The target is a SpoVT-AbrB domain-containing protein from Paenibacillus.

Target sequence: MLKELKIAIDKQQQVSVRTKDGEITVGLPKHSTDPERVKIYTPNEVVSVPLNEINHVMRIIGLPVK

Starting antibody Fv, with its heavy chain (HC) and light chain (LC) each numbered sequentially: VH: QVQLVQSGGEVKKPGASVKVSCKASGYNFLIGLISWVRQAPGQGLEWMGWIQPSDGETNYEQKFQGRVTMTTDTSTGTAYMELRSLTSDDTAVYYCARGHLNEENLELVNGLAVWGQGTTVTVSS VL: DIQLTQSPDSLAVSLGERATINCKSSQSLLGKYHKKNALAWYQQKPGQPPKLLIYWASNRASGVPDRFSGSGSGTDFTLTISSLQAEDVAVYYCQQNRGQTRTFGGGTKVDIK

This is the structural model for those sequences.
Amino acid sequence: MLKELKIAIDKQQQVSVRTKDGEITVGLPKHSTDPERVKIYTPNEVVSVPLNEINHVMRIIGLPVK
Amino acid sequence: QVQLVQSGGEVKKPGASVKVSCKASGYNFLIGLISWVRQAPGQGLEWMGWIQPSDGETNYEQKFQGRVTMTTDTSTGTAYMELRSLTSDDTAVYYCARGHLNEENLELVNGLAVWGQGTTVTVSS
Amino acid sequence: DIQLTQSPDSLAVSLGERATINCKSSQSLLGKYHKKNALAWYQQKPGQPPKLLIYWASNRASGVPDRFSGSGSGTDFTLTISSLQAEDVAVYYCQQNRGQTRTFGGGTKVDIK
């Protein structure tokens, strides 16, 4: 799961992330200055998610990168 | 365009099982969740559970734990909901539904934007 | 689990007048990481599947007329139809998308007075 995030950051790929409490975020993952978090850039906001709260990560291959 | 097409209506006897199919098209089947929602005659909407097609993870409403199984076939883009040990209380229209990711602006519609047409299941002796 | 209570159970409104439907949640629907409330509204007419009207509490879905608006935050939410039309006669449902489950409110039947 965290391996998929690392790959998506390196390849600038969109991800779908679901947290332990059920929130779903789709966006472009980027490194955070906090090594225990990831930033996910959506069209409307930047969502900061603790890595230990992530339940599921899926890379979305073939979507445009902006 | 995103479309969900469900299998036809069924008449079942108490104690039997039913398996409803939901064929998705026009979108990446692996993205997001597929929910199953039912509605008994004259009643409100009842959320039954969701399945995550990318890994097969499910979350069922407690009322259906042990009686429901949700699965997918990713090669055909089809979701299935099986309900076992039917009683007359299970007479309802069964819907599959999902969110939508706008591929132009990548906005996630946080709600059930796409619905199947419904599958009527009638349980009678 | 998160419970939703809609009020009223039914209402009758004259054509062209305002209809107001309330939805109250047992827990805040404000996202933990999103800064948006995970509440959706649906319209359902007889013999049809539900149609999404509003998501993230206030965002109108594509093709939904401007007379439909959503407001509220936290635990208290409102769907407003600013000028009721004949085609708006339906049952309206709220739904939470905050937790692991995706529960619905009990519905509100809207009729013309």
């Amino acid at each position: 799961m965290l391996k998929e995030l690392k790959i998506a950051i390196d390849k600038q790929q969109q991800v779908s992330v679901r947290t332990k409490d059920g929130e779903i975020t789709v966006g472009l993952p980027k490194h955070s200055t906090d090594p225990e978090r990831v930033k996910i850039y959506t069209p409307n906001e930047v969502v900061s998610v603790p890595l230990n709260e992530i339940n599921h990560v899926m890379r979305i291959i073939g979507l445009p990168v902006k | 365009q995103v479309q969900l097409v469900q299998s036809g209506g069924e008449v079942k006897k108490p104690g039997a099982s039913v398996k409803v199919s939901c064929k998705a098209s026009g979108y990446n089947f692996l993205i997001g969740l597929i929910s199953w929602v039912r509605q008994a005659p004259g009643q409100g909407l009842e959320w039954m559970g969701w399945i995550q097609p990318s890994d097969g993870e499910t979350n069922y409403e407690q009322k259906f734990q042990g009686r429901v199984t949700m699965t997918t076939d990713t090669s055909t883009g089809t979701a299935y909901m099986e309900l076992r040990s039917l009683t007359s209380d299970d007479t309802a229209v069964y819907y599959c539904a999902r969110g939508h990711l706008n591929e132009e602006n990548l906005e996630l519609v946080n709600g059930l934007a796409v619905w199947g047409q419904g599958t009527t299941v009638t349980v009678s002796s | 689990d998160i419970q939703l209570t809609q009020s009223p159970d039914s209402l009758a409104v004259s054509l062209g007048e305002r209809a107001t439907i309330n939805c109250k949640s047992s827990q805040s629907l404000l996202g933990k990481y999103h800064k948006k409330n995970a509440l959706a509204w649906y319209q359902q007419k007889p013999g049809q599947p539900p149609k999404l009207l509003i998501y993230w509490a206030s965002n109108r879905a594509s093709g939904v007329p401007d007379r439909f608006s959503g407001s509220g935050s936290g635990t208290d939410f409102t769907l407003t139809i600013s000028s009721l039309q004949a085609e708006d006669v339906a049952v309206y449902y709220c739904q939470q998308n905050r937790g692991q489950t995706r529960t619905f409110g009990g519905g509100t039947k809207v009729d013309i007075k």

The structures here are computed, and every statement about binding is a prediction drawn from them, not a measurement.

The first step, HC Q52→D in CDR-H2, was predicted to strengthen binding. The glutamine had hydrogen-bonded to target R18 and H56 and rested against H56. The shorter aspartate gave up H56, but lay against R18 and formed a salt bridge with it. Nearby, HC D55 also paired with R18, while HC E57 lost its own salt bridge there. Placing negative charge close to this arginine probably explains the gain, although LC contacts shifted too. The mutation was carried forward.

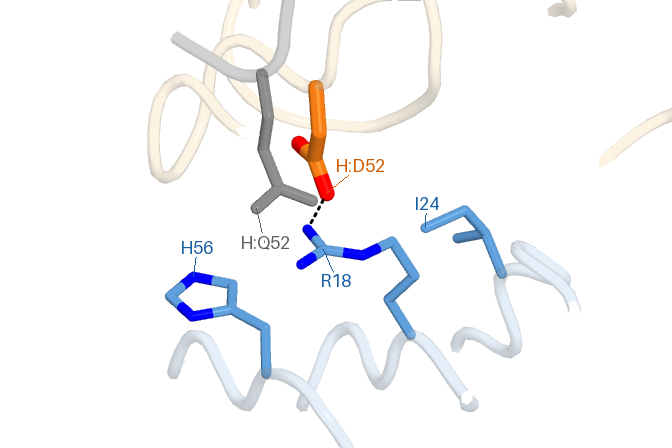
HC Q52→D with target R18, I24 and H56, showing the old side chain in gray, the new one in orange and target residues in blue. Here and below, any dashes link polar atoms that lie close in one sampled model; some don't hold up in repeat predictions, and the text doesn't count them.

HC S54→A, in the same loop, was predicted to be harmless but no improvement, and was not kept. The serine had hydrogen-bonded to target H56 and touched M58. Alanine lacks the hydroxyl and retained only the M58 contact. The hydrogen bond seemed to be worth little, as often happens when water can satisfy the same groups.

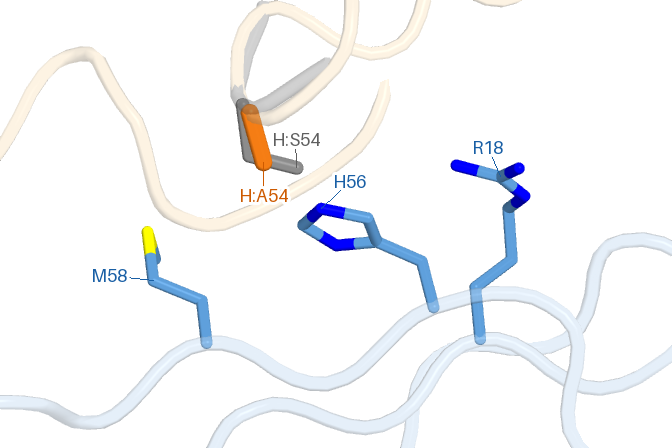
HC S54→A with target R18, H56 and M58.

With HC E57→D, also in CDR-H2, predicted binding stayed about the same, so the glutamate remained. It had leaned on target R18, and the aspartate added a salt bridge to that contact. Since HC D52 and D55 already paired with R18, another acidic partner may have had little to offer.

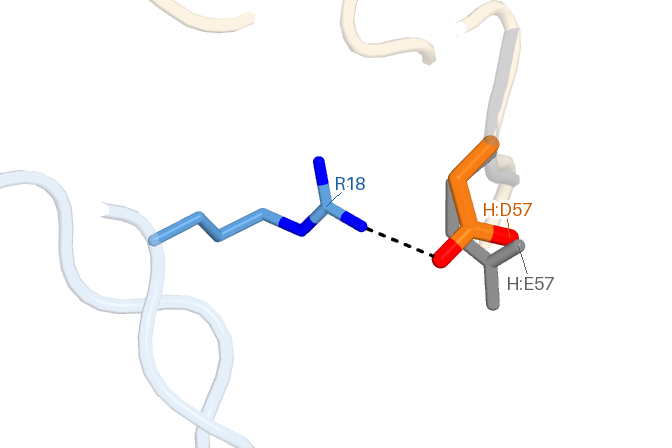
HC E57→D with target R18.

HC L30→P + HC G32→S, both in CDR-H1, gave a predicted loss and were dropped. The leucine had packed against target M58, which proline hardly reached. The glycine had only grazed target I24, and serine found no lasting partner. HC L106 also came away from target L63. Reduced hydrophobic contact is a plausible cause, but both mutations can also alter a loop's shape, and their effects could not be separated.

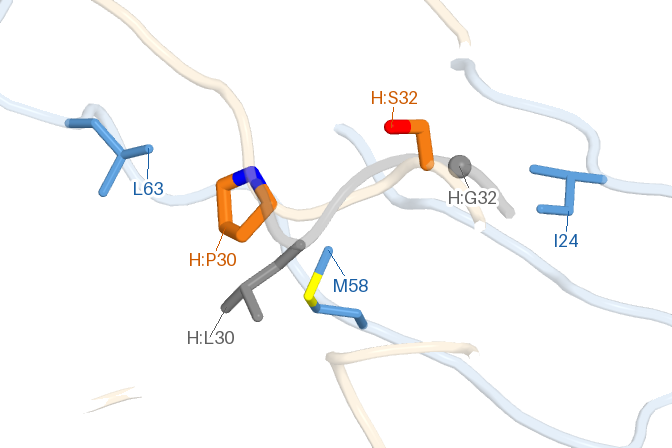
HC L30→P + HC G32→S with target I24, M58 and L63.

The CDR-H1 mutation HC I31→V left predicted binding essentially unchanged and was not adopted. Isoleucine and valine both sat against target I60. Both are branched and nonpolar, and the contact apparently did not depend on isoleucine's extra carbon.

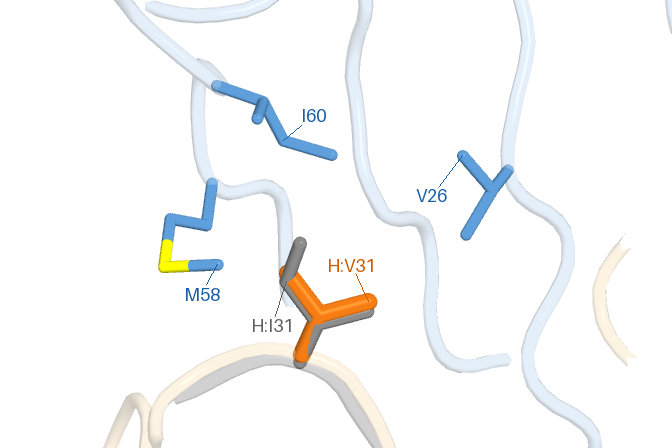
HC I31→V with target V26, M58 and I60.

HC L33→R, further along CDR-H1, was predicted to weaken binding, and the leucine stayed. It had packed against I24 on a target strand. Arginine still touched I24 and added a hydrogen bond to the backbone of target G22, but HC W50 lost its contact with target R18. A positive charge beside a hydrophobic residue, and near another arginine, may have cost more than the new bond returned.

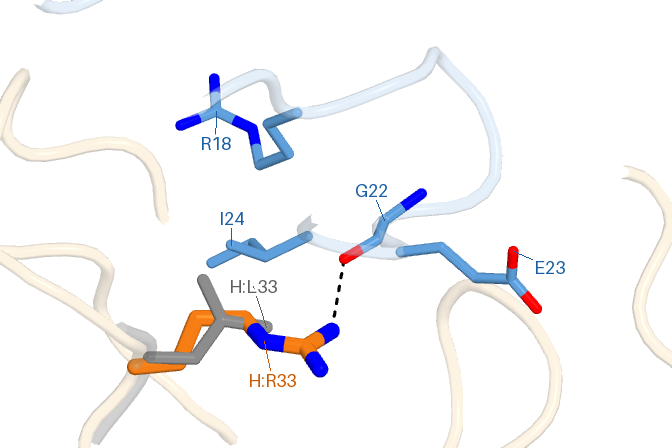
HC L33→R with target R18, G22, E23 and I24.

The design carrying HC D55→E in CDR-H2 was expected to be a weaker binder and was set aside. Like aspartate, glutamate formed a salt bridge with target R18 and lay against H56, and HC E57 even regained its pairing with R18. These contacts do not explain the loss. The longer, more flexible side chain may simply have fitted less comfortably.

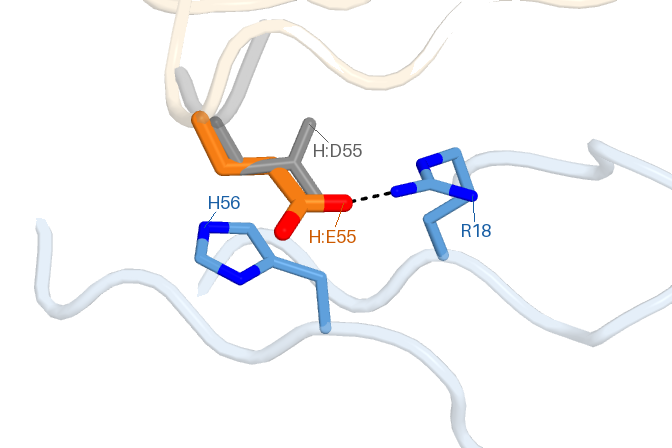
HC D55→E with target R18 and H56.

In CDR-L1, LC H34→L was predicted to be harmful and was not retained. The histidine had hydrogen-bonded to target E23 and nestled among E23, T25, E45 and V47. Leucine touched only E45 and V47 and could offer no side-chain hydrogen bond. A purely nonpolar group seemed a poor match for a patch containing glutamates and a threonine.

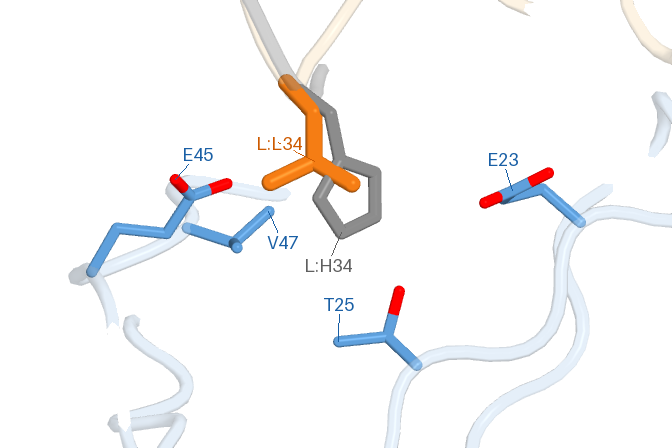
LC H34→L with target E23, T25, E45 and V47.

HC L33→V + LC H34→F also brought a predicted loss, and neither was kept. In CDR-H1, valine preserved the leucine's contact with target I24. In CDR-L1, phenylalanine lay against target E23, T25 and V47, but lost histidine's hydrogen bond to E23 and its contact with E45. This agreed with a need for polarity at LC 34, though the smaller HC side chain could have contributed.

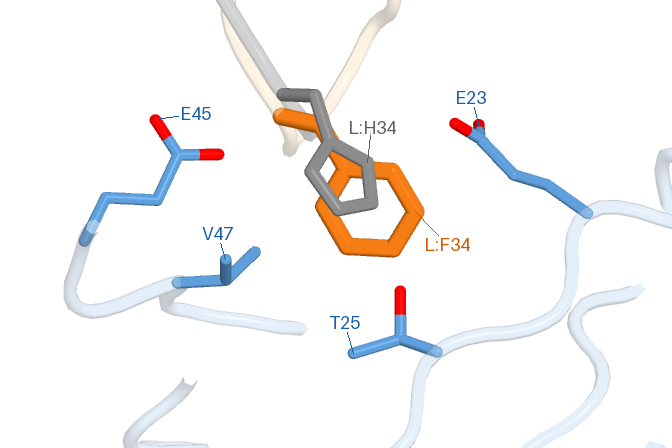
LC H34→F with target E23, T25, E45 and V47.

Back in CDR-H2, HC D52→A was predicted to weaken binding, so the aspartate stayed. Alanine still touched target R18 but could not form the salt bridge. HC S54 and E57 picked up polar contacts with R18, while HC W50 lost contact with it and HC S54 left target M58. The neighbors apparently could not compensate. With both glutamine and alanine faring worse than aspartate, an acid seemed to matter at this particular position.

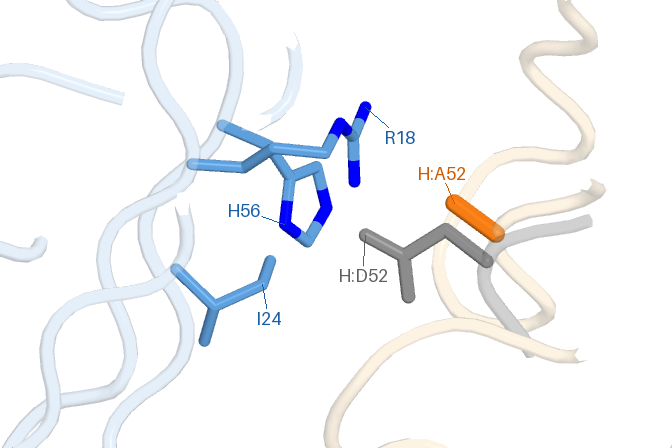
HC D52→A with target R18, I24 and H56.

For HC E57→D + LC H34→N, the result was a large predicted loss, and the pair was discarded. The aspartate again added a salt bridge to target R18. Asparagine kept histidine's hydrogen bond to target E23 but none of its packing against E23, T25, E45 and V47. HC L101 also lost target V26, and LC Y33 lost target T19. Because HC E57→D had been neutral alone, the asparagine was the likelier cause. A hydrogen bond from a small side chain was apparently not enough at LC 34.

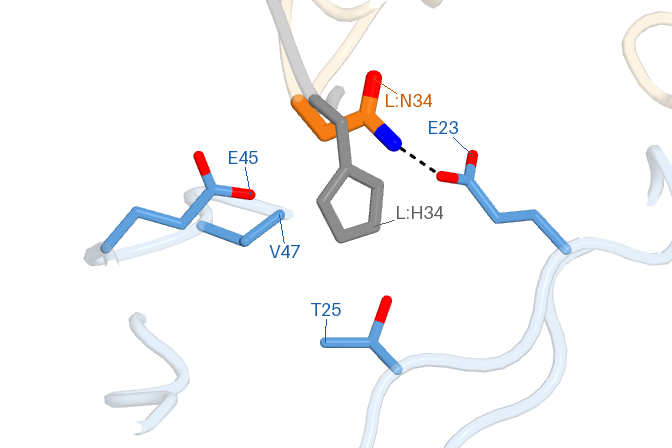
LC H34→N with target E23, T25, E45 and V47.

LC H34→R + LC G99→S produced a predicted gain, and both entered the best design so far. Where histidine had hydrogen-bonded to target E23, arginine formed salt bridges with E23 and E45, hydrogen-bonded to T25 and still rested on V47. In CDR-L3, position 99 only brushed target D21, whether as glycine or serine. Elsewhere, new hydrogen bonds joined HC E107 to target N44, LC Y33 to T19, and the backbones of LC Q100 and D21, while LC Y33 lost its bond to E53. Arginine's long stem and positive tip suit this acidic patch, but neither mutation was tried alone, so the gain belongs to the pair.

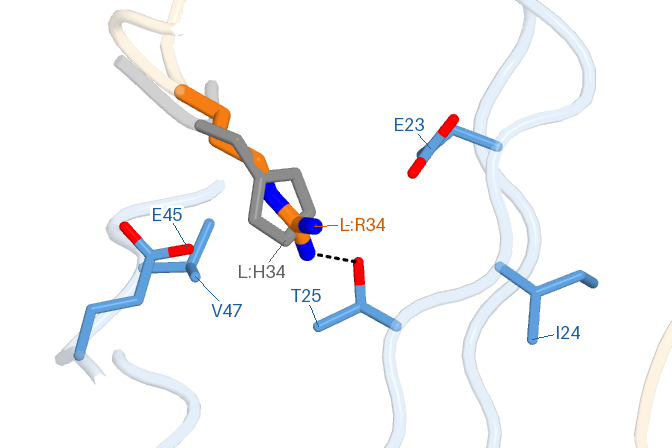
LC H34→R with target E23, I24, T25, E45 and V47.

Next, LC R34→K made no clear difference to predicted binding, and the arginine was retained. Lysine kept the salt bridge to target E23 and the contact with V47, but lost the links to E45 and T25. LC Y33 also slipped off target V49. The similar result suggested that length and positive charge mattered more here than arginine's exact set of partners.

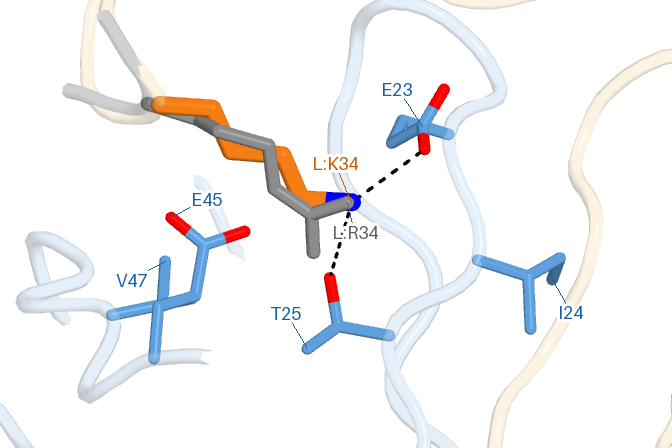
LC R34→K with target E23, I24, T25, E45 and V47.

HC N28→Y in CDR-H1 was predicted to be helpful and joined the best design so far. Asparagine had scarcely touched target P64, and tyrosine scarcely touched L63, so direct contact does not explain the gain. The differences lay mainly in CDR-H3, where HC L106 gained packing against target I60, HC L108 against V26 and HC N110 against E23. Meanwhile, LC R34 lost its salt bridge to E23. The tyrosine may have acted indirectly, by changing how the loops settled on the target.

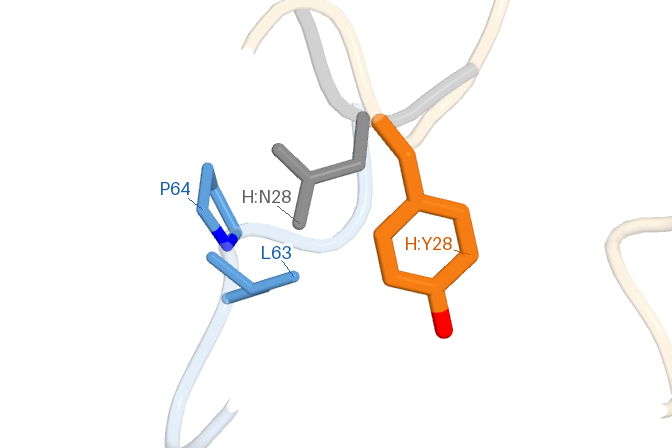
HC N28→Y with target L63 and P64.

The CDR-L3 mutation LC R102→Y was predicted to weaken binding greatly and was not kept. Arginine had hydrogen-bonded to the backbone of target D21 and G22 and lain against G22, whereas tyrosine barely reached G22. HC L106 also lost target V26, and HC N110 lost E23. New contacts elsewhere, including a restored salt bridge from LC R34 to E23, did not make up for this. Arginine can donate hydrogen bonds to neighboring backbone carbonyls at once, which a rigid phenol ring is poorly shaped to do.

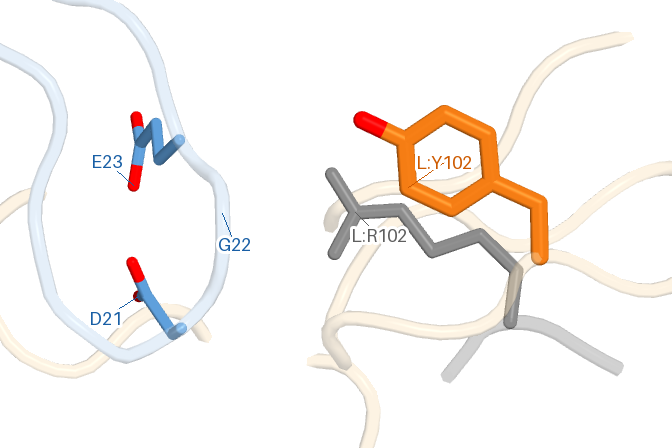
LC R102→Y with target D21, G22 and E23.

With LC R102→H, the design was likewise expected to be a much weaker binder, and the arginine stayed. Histidine made no persistent contact with the target, leaving D21 and G22 without those hydrogen bonds. The same HC L106 and N110 contacts disappeared. Histidine can donate a hydrogen bond but is shorter and mostly uncharged, so the position probably needed arginine's reach and perhaps its charge.

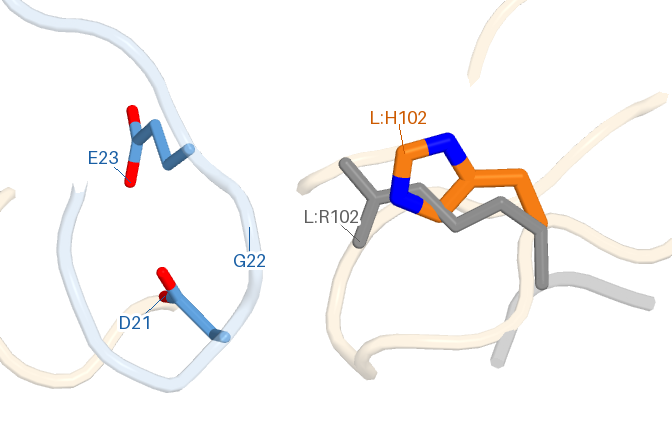
LC R102→H with target D21, G22 and E23.

HC D55→V in CDR-H2 was predicted to be about neutral and was not adopted. Valine kept the aspartate's contact with target H56 but lost the salt bridge to R18, which HC E57 took up instead. Since glutamate had been worse here and valine was tolerated, compact size may have mattered more than charge.

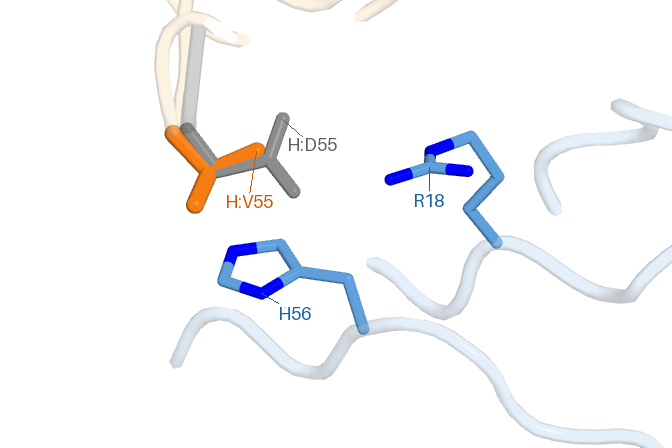
HC D55→V with target R18 and H56.

The best design overall carried HC N28→Y + HC Q52→D + LC H34→R + LC G99→S. It was expected to be a much stronger binder than the starting antibody, and its interface was modeled with confidence.

Its sequence was: VH: QVQLVQSGGEVKKPGASVKVSCKASGYYFLIGLISWVRQAPGQGLEWMGWIDPSDGETNYEQKFQGRVTMTTDTSTGTAYMELRSLTSDDTAVYYCARGHLNEENLELVNGLAVWGQGTTVTVSS VL: DIQLTQSPDSLAVSLGERATINCKSSQSLLGKYRKKNALAWYQQKPGQPPKLLIYWASNRASGVPDRFSGSGSGTDFTLTISSLQAEDVAVYYCQQNRSQTRTFGGGTKVDIK

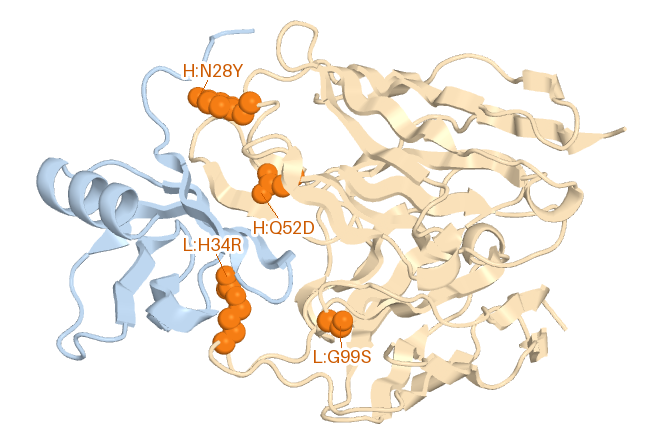
The whole final complex, with the target in pale blue, the binder in pale orange and side chains that differ from the start as orange spheres.

Against this target, the predictions favor well-placed charges alongside hydrophobic packing. Target R18 is best met by aspartate at HC 52. The surrounding positions are less demanding: HC 54 tolerates alanine, HC 57 takes either acid, and HC 55 accepts aspartate or valine. The patch formed by target E23, T25, E45 and V47 favors a long, positive side chain at LC 34, either arginine or lysine, though both were seen only with LC S99. The backbone of target D21 and G22 calls for arginine at LC 102.

Target I24, V26, M58 and I60 are covered by nonpolar side chains at HC 30, 31, 33, 106 and 108, with valine sufficient at HC 31. Tyrosine is favored at HC 28, probably for indirect reasons. LC Y33, over target V47, V49 and P50, and LC K36, paired with E45, also contribute to the modeled interface but were never varied.

The predictions argue most strongly against tyrosine or histidine at LC 102 and a small neutral or nonpolar side chain at LC 34. They also disfavor removing the acid at HC 52, arginine at HC 33, glutamate at HC 55, and proline at HC 30 combined with serine at HC 32. An added hydrogen bond or salt bridge did not by itself ensure a predicted gain; the side chain also had to suit its surroundings.